Designing a Nanobody Against a Carph-Isopro Domain-Containing Protein

The nanobody covers a surface of helices and adjoining loops on a carph-isopro domain-containing protein from Sphingomonas profundi. The patch combines hydrophobic side chains with a lysine, an arginine and some exposed backbone. Every structure and binding outcome described here comes from computation, and none has been measured.

Target sequence: MASGLPLFTRFGGIRPMAKTLGEASSNVQDWKRRRRIPTSKQPKVLEIGNRIGLNLTAEDVMFPFPEDRPADHARKPHPDFGDMEPAR

Starting nanobody: QVQLQESGGGLVQAGGSLRLSCAASGTIVSDNTVGWYRQAPGKEREFVATILSGDTTNYADSVKGRFTISRDNAKNTVYLQMNSLKPEDTAVYYCAVFEISRSLGNELVDYWGQGTQVTVSS

Structure prediction before any mutation:
């Protein structure tokens, strides 16, 4: 399903993503080129993505390209007291 | 000022179809993310479908393959085509628009309609 796609594709590409997030398109292009969302922007991306139904995890935002995830392949449960606090 | 009016709800037999409409004024549906949400009695409002400004669509797992969101930019209207309806789809369906406010520091502002009832009988 959509969870195997790059985050940028799940948001509909650079321009729709930028518009949805209130970011300049050049910023989102830079994020795609670097294959990273800046740490300071990750909470907004997670929050807004989930308000619009993308069902994102913190890992989806930390690794916008799924192939960049650590080699263990398994998605681990988010720590209750980690860097992002998903609803439990 | 943004106004959203849902229509097209009603009573339908399981397996049937309905098309919901969300007519918008005060905002442009092609420029913003527009979505459908639903709330059954005693439950929290839940996501159903969205269409982004670039026409990418997203669906809740429970409706994938049965529901289709679309828009008509000339009429400034978003639709939800609901096929193969189940009793579990019974809810009030709300349209929402998510608009970036430049005057509020690029905050995302959500606007909601009053809802339209969909009742699916077994």

Residues are numbered sequentially along each chain, not by an antibody scheme. Each trial makes one or two swaps in the incumbent, the best design so far. Swaps are always in the binder, whose three variable loops are CDR1, CDR2 and CDR3.

1. Q: Binder T33 in CDR1 rests on target I52, and L108 in CDR3 lies against target I48 and R51. If I introduce T33V/L108F, does predicted binding go down? A: No, it goes up, and both swaps are kept. The old contacts persist, V33 adds target T20, and binder D31 settles against target K19. More hydrophobic surface probably helps, though neither swap can be credited alone.

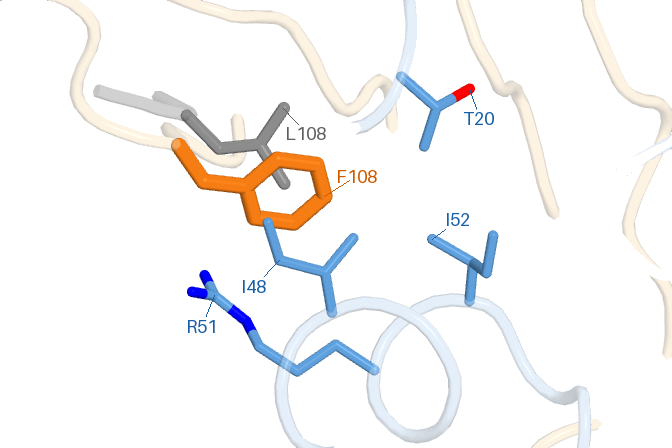
L108F near target T20, I48, R51 and I52, with the old side chain gray, the new one orange and target residues blue. Dashes in these pictures mark polar contacts in a single prediction; the text counts only contacts that most of the models share.

2. Q: Binder N58 in CDR2 contacts target L54. Is N58R a predicted improvement or a regression? A: A large regression. The model finds no reliable placement for the binder, perhaps because a long, positive side chain fits poorly beside that leucine.

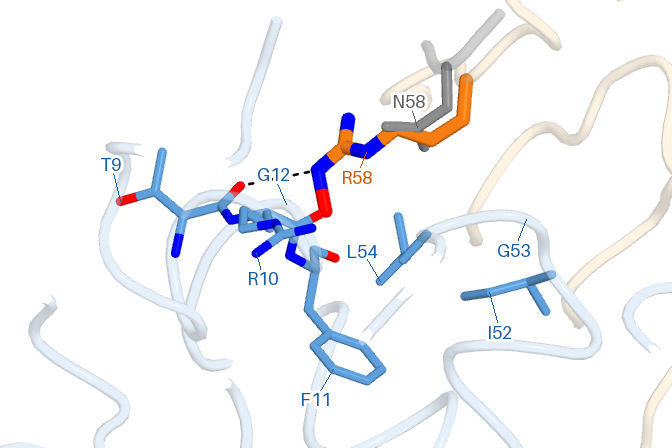
N58R with target T9 to G12 and I52 to L54.

3. Q: Binder D31 in CDR1 lies against target K19 and forms a salt bridge with it. Is D31V harmful or helpful to the modelled complex? A: Roughly neutral, so the incumbent stays. Valine still touches K19 without pairing charges, suggesting that the bridge is dispensable here.

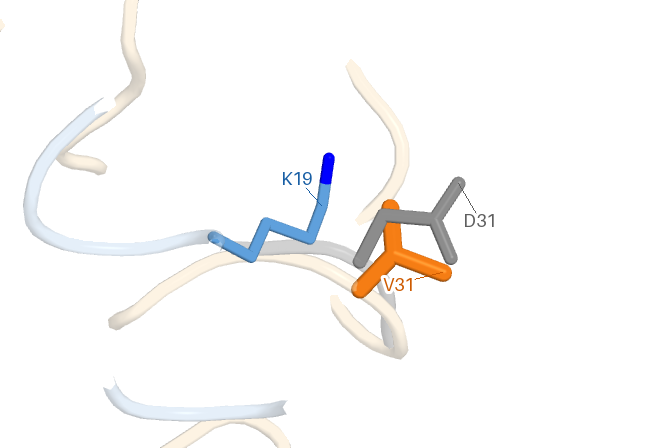
D31V beside target K19.

4. Q: Binder S53 in CDR2 only grazes target P16. Would S53I strengthen the predicted grip? A: Yes, greatly, and this becomes the incumbent. Isoleucine sits against target P16 and K19, probably burying the proline ring and the lysine's hydrocarbon stem. That apparently outweighs the packing lost by binder D31, V33 and N58 against target K19, T20 and L54, respectively.

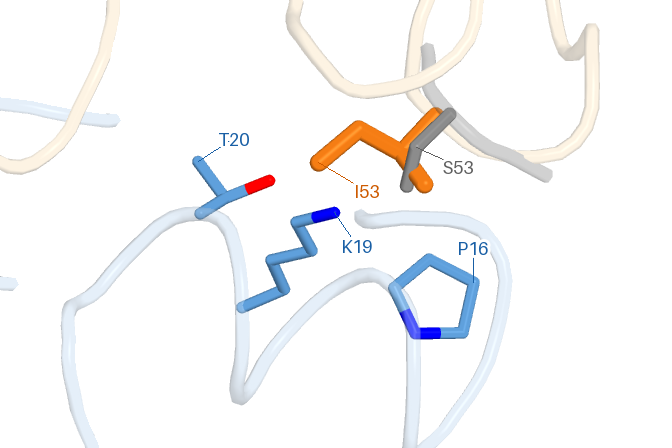
S53I beside target P16, K19 and T20.

5. Q: Binder I53 now covers target P16 and K19. If I introduce I53E, does predicted binding go down? A: Yes, it drops sharply, and no dependable bound arrangement emerges. Glutamate could in principle pair with the lysine, but this spot seems to prefer a nonpolar partner.

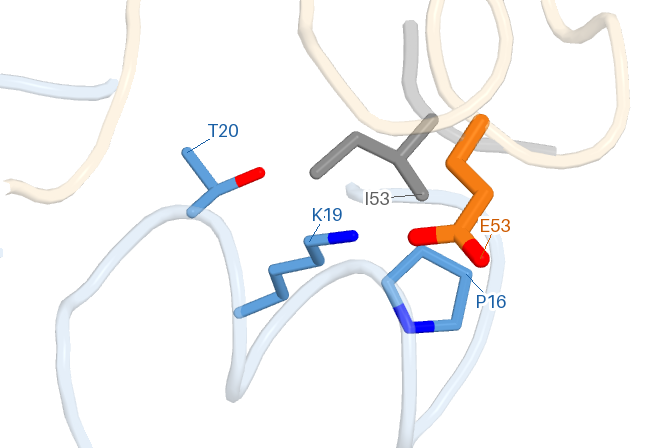
I53E beside target P16, K19 and T20.

6. Q: Binder T50 in CDR2 touches target I52 and hydrogen-bonds to its backbone. Is T50S an improvement or a regression in predicted binding? A: Neither; it performs on par and is not kept. Serine loses the packing but retains the bond, so threonine's methyl group appears to matter little.

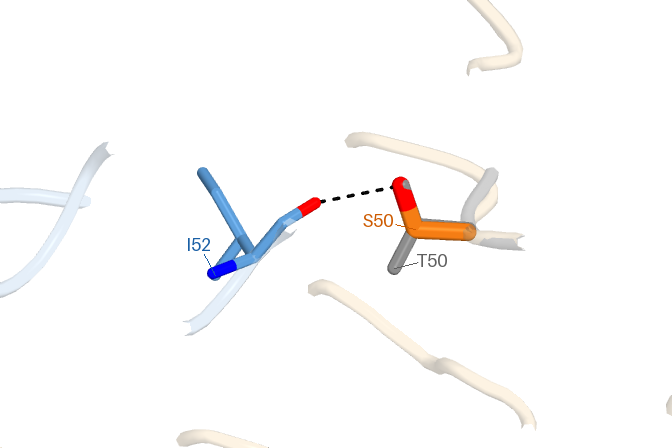
T50S beside target I52.

7. Q: Binder T50 bonds to the backbone of target I52, while I100 in CDR3 rests on target L21 and G22. Is T50D/I100F harmful or helpful to the modelled complex? A: Very harmful, leaving the binder's placement uncertain. A buried charge or an oversized ring could be responsible, and the trial cannot separate them.

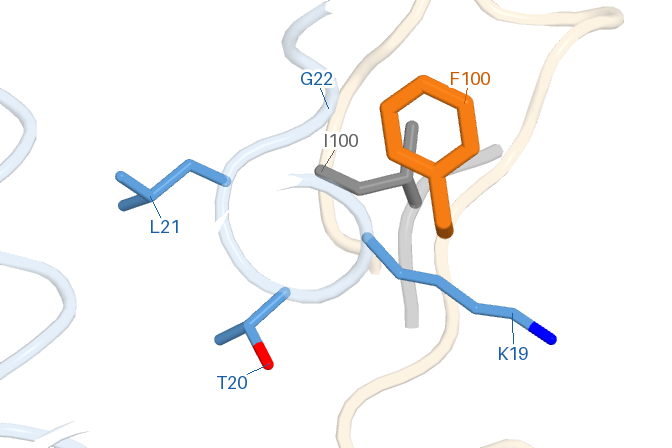
I100F, overlaid on the incumbent's pose, with target K19, T20, L21 and G22.

8. Q: Binder D31 pairs with target K19, and binder L52 in CDR2 contacts target F11 and I52. Would D31E/L52I strengthen the predicted grip? A: No, it weakens it greatly. E31 trades the salt bridge for a backbone hydrogen bond to K19, while the new isoleucine keeps both partners. Since trial 3 loses the bridge harmlessly, these contacts do not readily explain the drop.

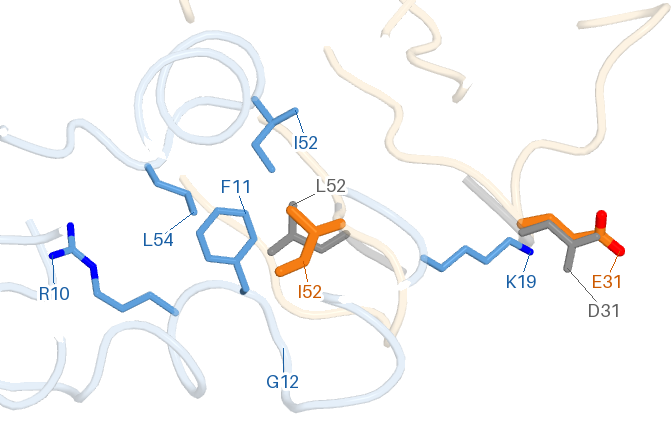
D31E/L52I with target R10, F11, G12, K19, I52 and L54.

9. Q: Binder T50 still touches target I52 and bonds to its backbone. If I introduce T50N, does predicted binding go down? A: No, it goes up, and N50 joins the incumbent. Asparagine keeps the bond and loses the packing, just as serine does. Its amide may offer better geometry, but the contacts alone do not explain the gain.

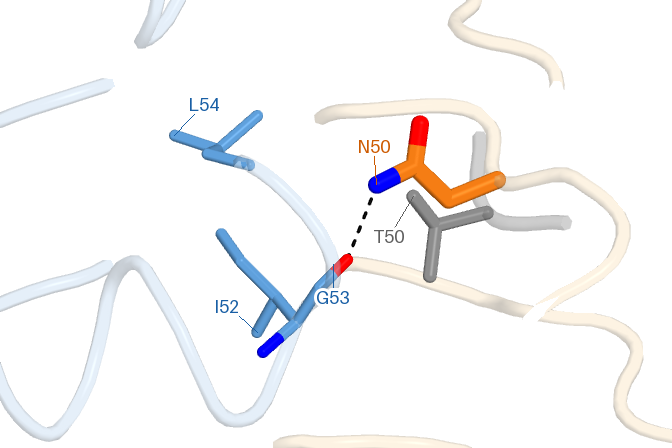
T50N beside target I52, G53 and L54.

10. Q: In CDR3, binder F98 and F108 both lie against target R51 and I52; F108 also touches target I48 and makes a backbone hydrogen bond with R51. Is F98Y/F108W a predicted improvement or a regression? A: A large regression. Y98 keeps its partners, but W108 holds only I48 of its former set and moves onto target T20 and L21. Binder I100 loses L21, suggesting that the larger ring crowds it, though Y98 may share the blame.

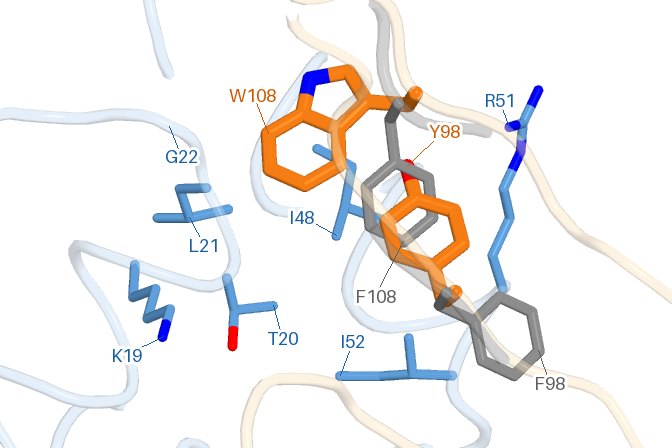
F98Y/F108W with target K19 to G22, I48, R51 and I52.

11. Q: Binder N50 bonds to the backbone of target I52, and binder F98 contacts target R51 and I52. Is N50L/F98Y harmful or helpful to the modelled complex? A: Very harmful. L50 touches target I52 and L54 but loses the hydrogen bond. Y98 bonds to the backbone of R51, while binder framework residue Y37 switches from that backbone to I52's. Either disturbance could be costly, despite added contacts from binder D31 and V33.

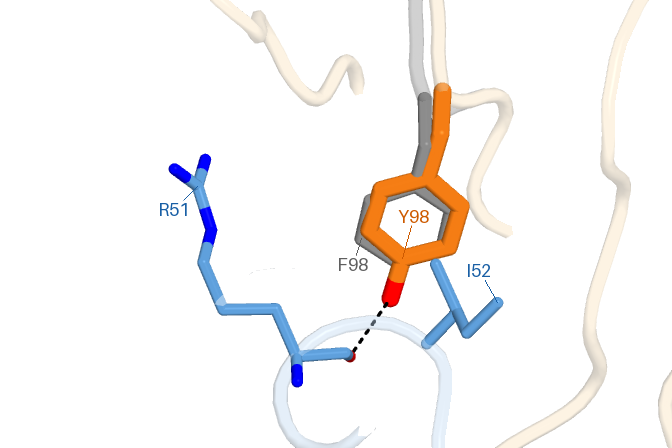
F98Y beside target R51 and I52.

12. Q: Binder I53 covers target P16, K19 and T20, and D110 in CDR3 forms a salt bridge with target R51. Would I53S/D110A strengthen the predicted grip? A: No, it loosens it greatly. Both smaller residues scarcely reach their partners. Trial 4 suggests that losing isoleucine matters, while the cost of losing this bridge remains unknown.

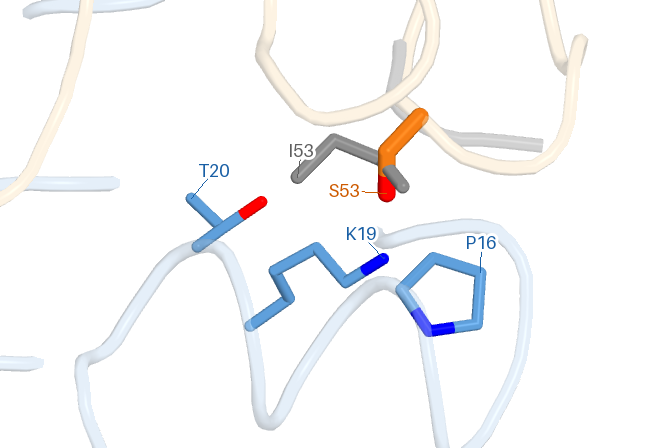
I53S beside target P16, K19 and T20.

13. Q: Binder V33 touches target I52, and binder I53 spans target P16, K19 and T20. If I introduce V33T/I53S, does predicted binding go down? A: Yes, steeply. T33 still meets I52, but S53 keeps only P16. Lost hydrophobic cover at binder position 53 is again a likely cause, although V33T may contribute.

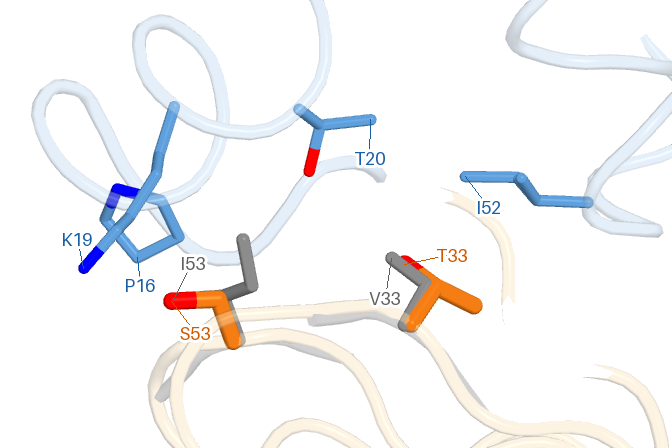
V33T/I53S with target P16, K19, T20 and I52.

14. Q: Binder I53 rests on target P16, K19 and T20, and binder F108 on target I48, R51 and I52. Is I53F/F108Y a predicted improvement or a regression? A: A large regression. F53 keeps the same partners, while Y108 leaves I52 and bonds to the backbone of T20. Binder D31 loses its salt bridge and binder I100 loses target L21 and G22, so the added bulk may displace neighbors.

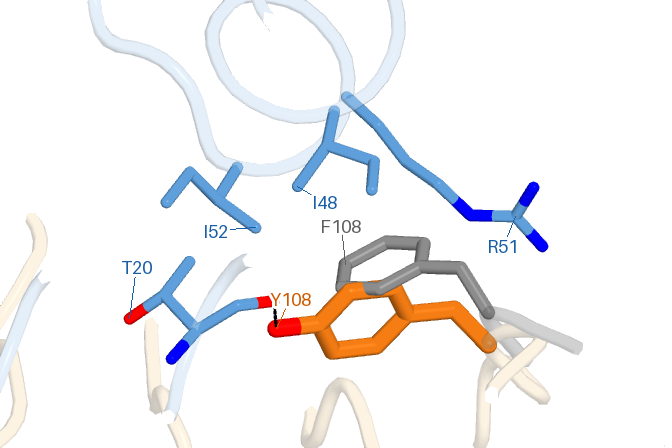
F108Y with target T20, I48, R51 and I52.

15. Q: Binder N58 now only brushes target L54. Is N58G harmful or helpful to the modelled complex? A: Neither, and the incumbent stays. Glycine makes no lasting contact. The asparagine seems to contribute little, even though arginine is poorly tolerated in its place.

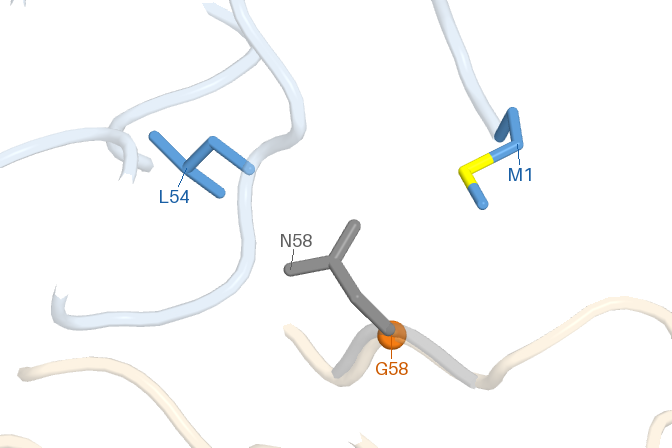
N58G with target M1 and L54.

16. Q: Binder L52 contacts target F11, while Y59 in CDR2 has no stable target contact. Would L52F/Y59K strengthen the predicted grip? A: No, it weakens it greatly. F52 adds target P16 and I52, binder V33 and T56 gain contacts, and K59 stays clear of the target. Binder I53 loses target T20, perhaps through crowding, but neither swap is tested alone.

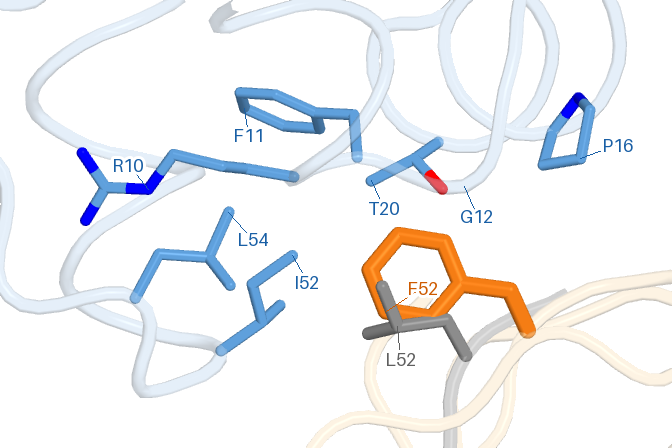
L52F with target R10, F11, G12, P16, T20, I52 and L54.

17. Q: Binder Y59 has no regular partner on the target. If I introduce Y59I, does predicted binding go down? A: No, it holds steady, and the swap is not kept. Isoleucine also finds no partner, which probably explains the indifference.

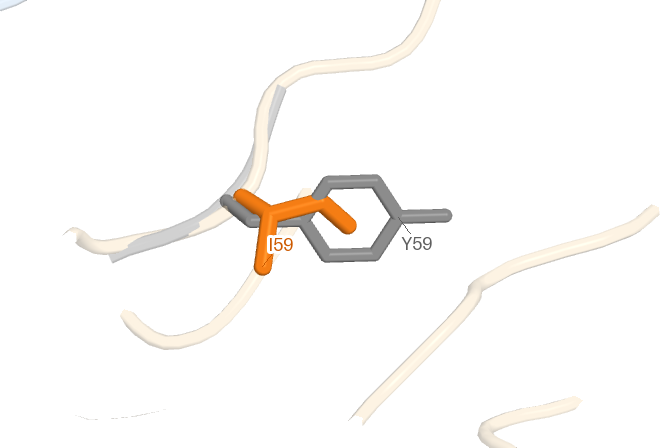
Y59I, with no target residue close enough to draw.

18. Q: At the same noncontacting binder position, is Y59F a predicted improvement or a regression? A: Neither, so Y59 stays. Phenylalanine likewise makes no sustained contact, and the tyrosine hydroxyl appears unnecessary.

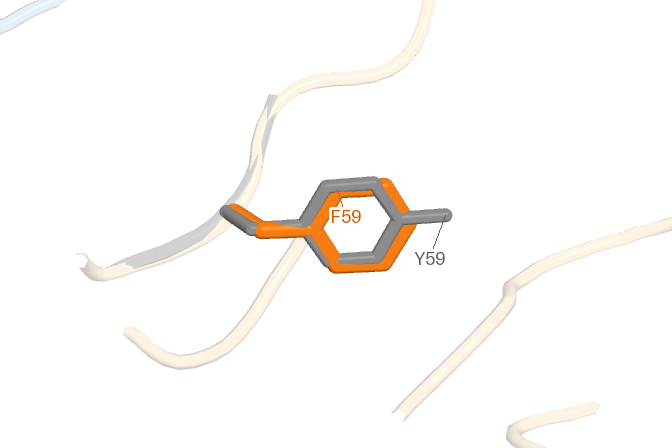
Y59F, with no target residue close enough to draw.

19. Q: Binder V109 in CDR3 lightly touches target R51. Is V109P harmful or helpful to the modelled complex? A: Very harmful. Proline still grazes R51, but binder D31 loses its salt bridge, Y37 its hydrogen bond and I53 its contact with target T20. Binder I100 and N106 newly reach target T20 and K44, respectively. Proline's restricted backbone may reshape the loop and shift the whole binder.

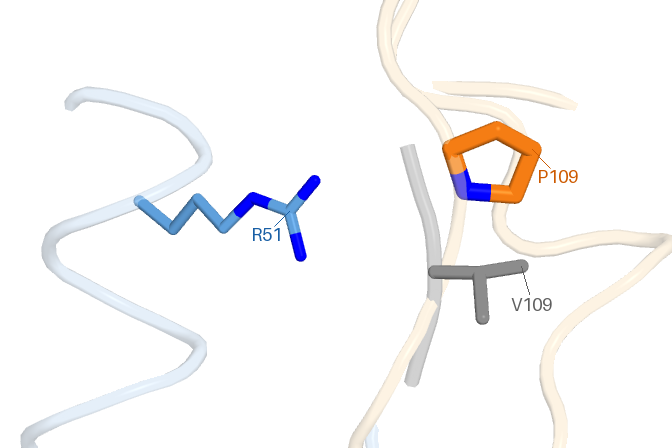
V109P beside target R51.

The best design is the incumbent from trial 9, carrying T33V/T50N/S53I/L108F. It is predicted to bind far better than the starting nanobody, and its interface is modelled with confidence.

Final nanobody: QVQLQESGGGLVQAGGSLRLSCAASGTIVSDNVVGWYRQAPGKEREFVANILIGDTTNYADSVKGRFTISRDNAKNTVYLQMNSLKPEDTAVYYCAVFEISRSLGNEFVDYWGQGTQVTVSS

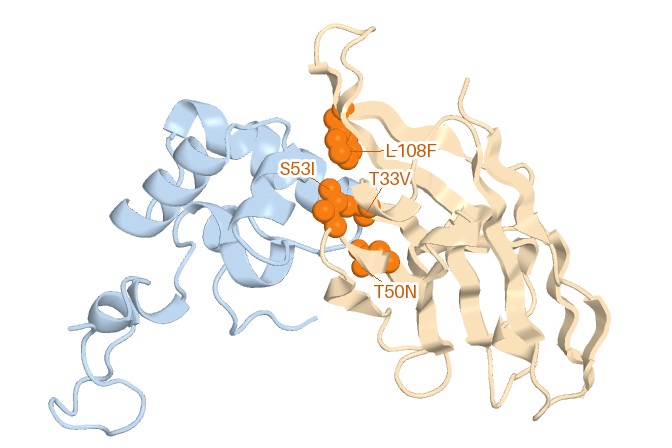
The final complex, with the target pale blue, the binder pale orange and the side chains changed by T33V/T50N/S53I/L108F as orange spheres.

The predictions favor closely fitted hydrophobic side chains with a few polar anchors. The clearest preferences are isoleucine at binder position 53, over target P16, K19 and T20, and asparagine at binder position 50, bonded to the backbone of target I52. Binder V33 and F108, favored as a pair, join F98 in covering the target's I48, R51 and I52 patch. Binder F47, L52 and I100 extend that cover to target G53, F11, and L21 with G22, respectively. Binder Y37 and D110 hold target R51 by a hydrogen bond and a salt bridge, though neither is tested alone. Binder positions 31, 58 and 59 tolerate some change.

In the binder, the predictions disfavor glutamate or serine at 53, arginine at 58 and proline at 109. Paired swaps also warn, less directly, against aspartate or leucine at 50 and larger aromatic side chains at 52, 53, 98, 100 and 108. Extra contacts alone do not ensure better predicted binding on this surface.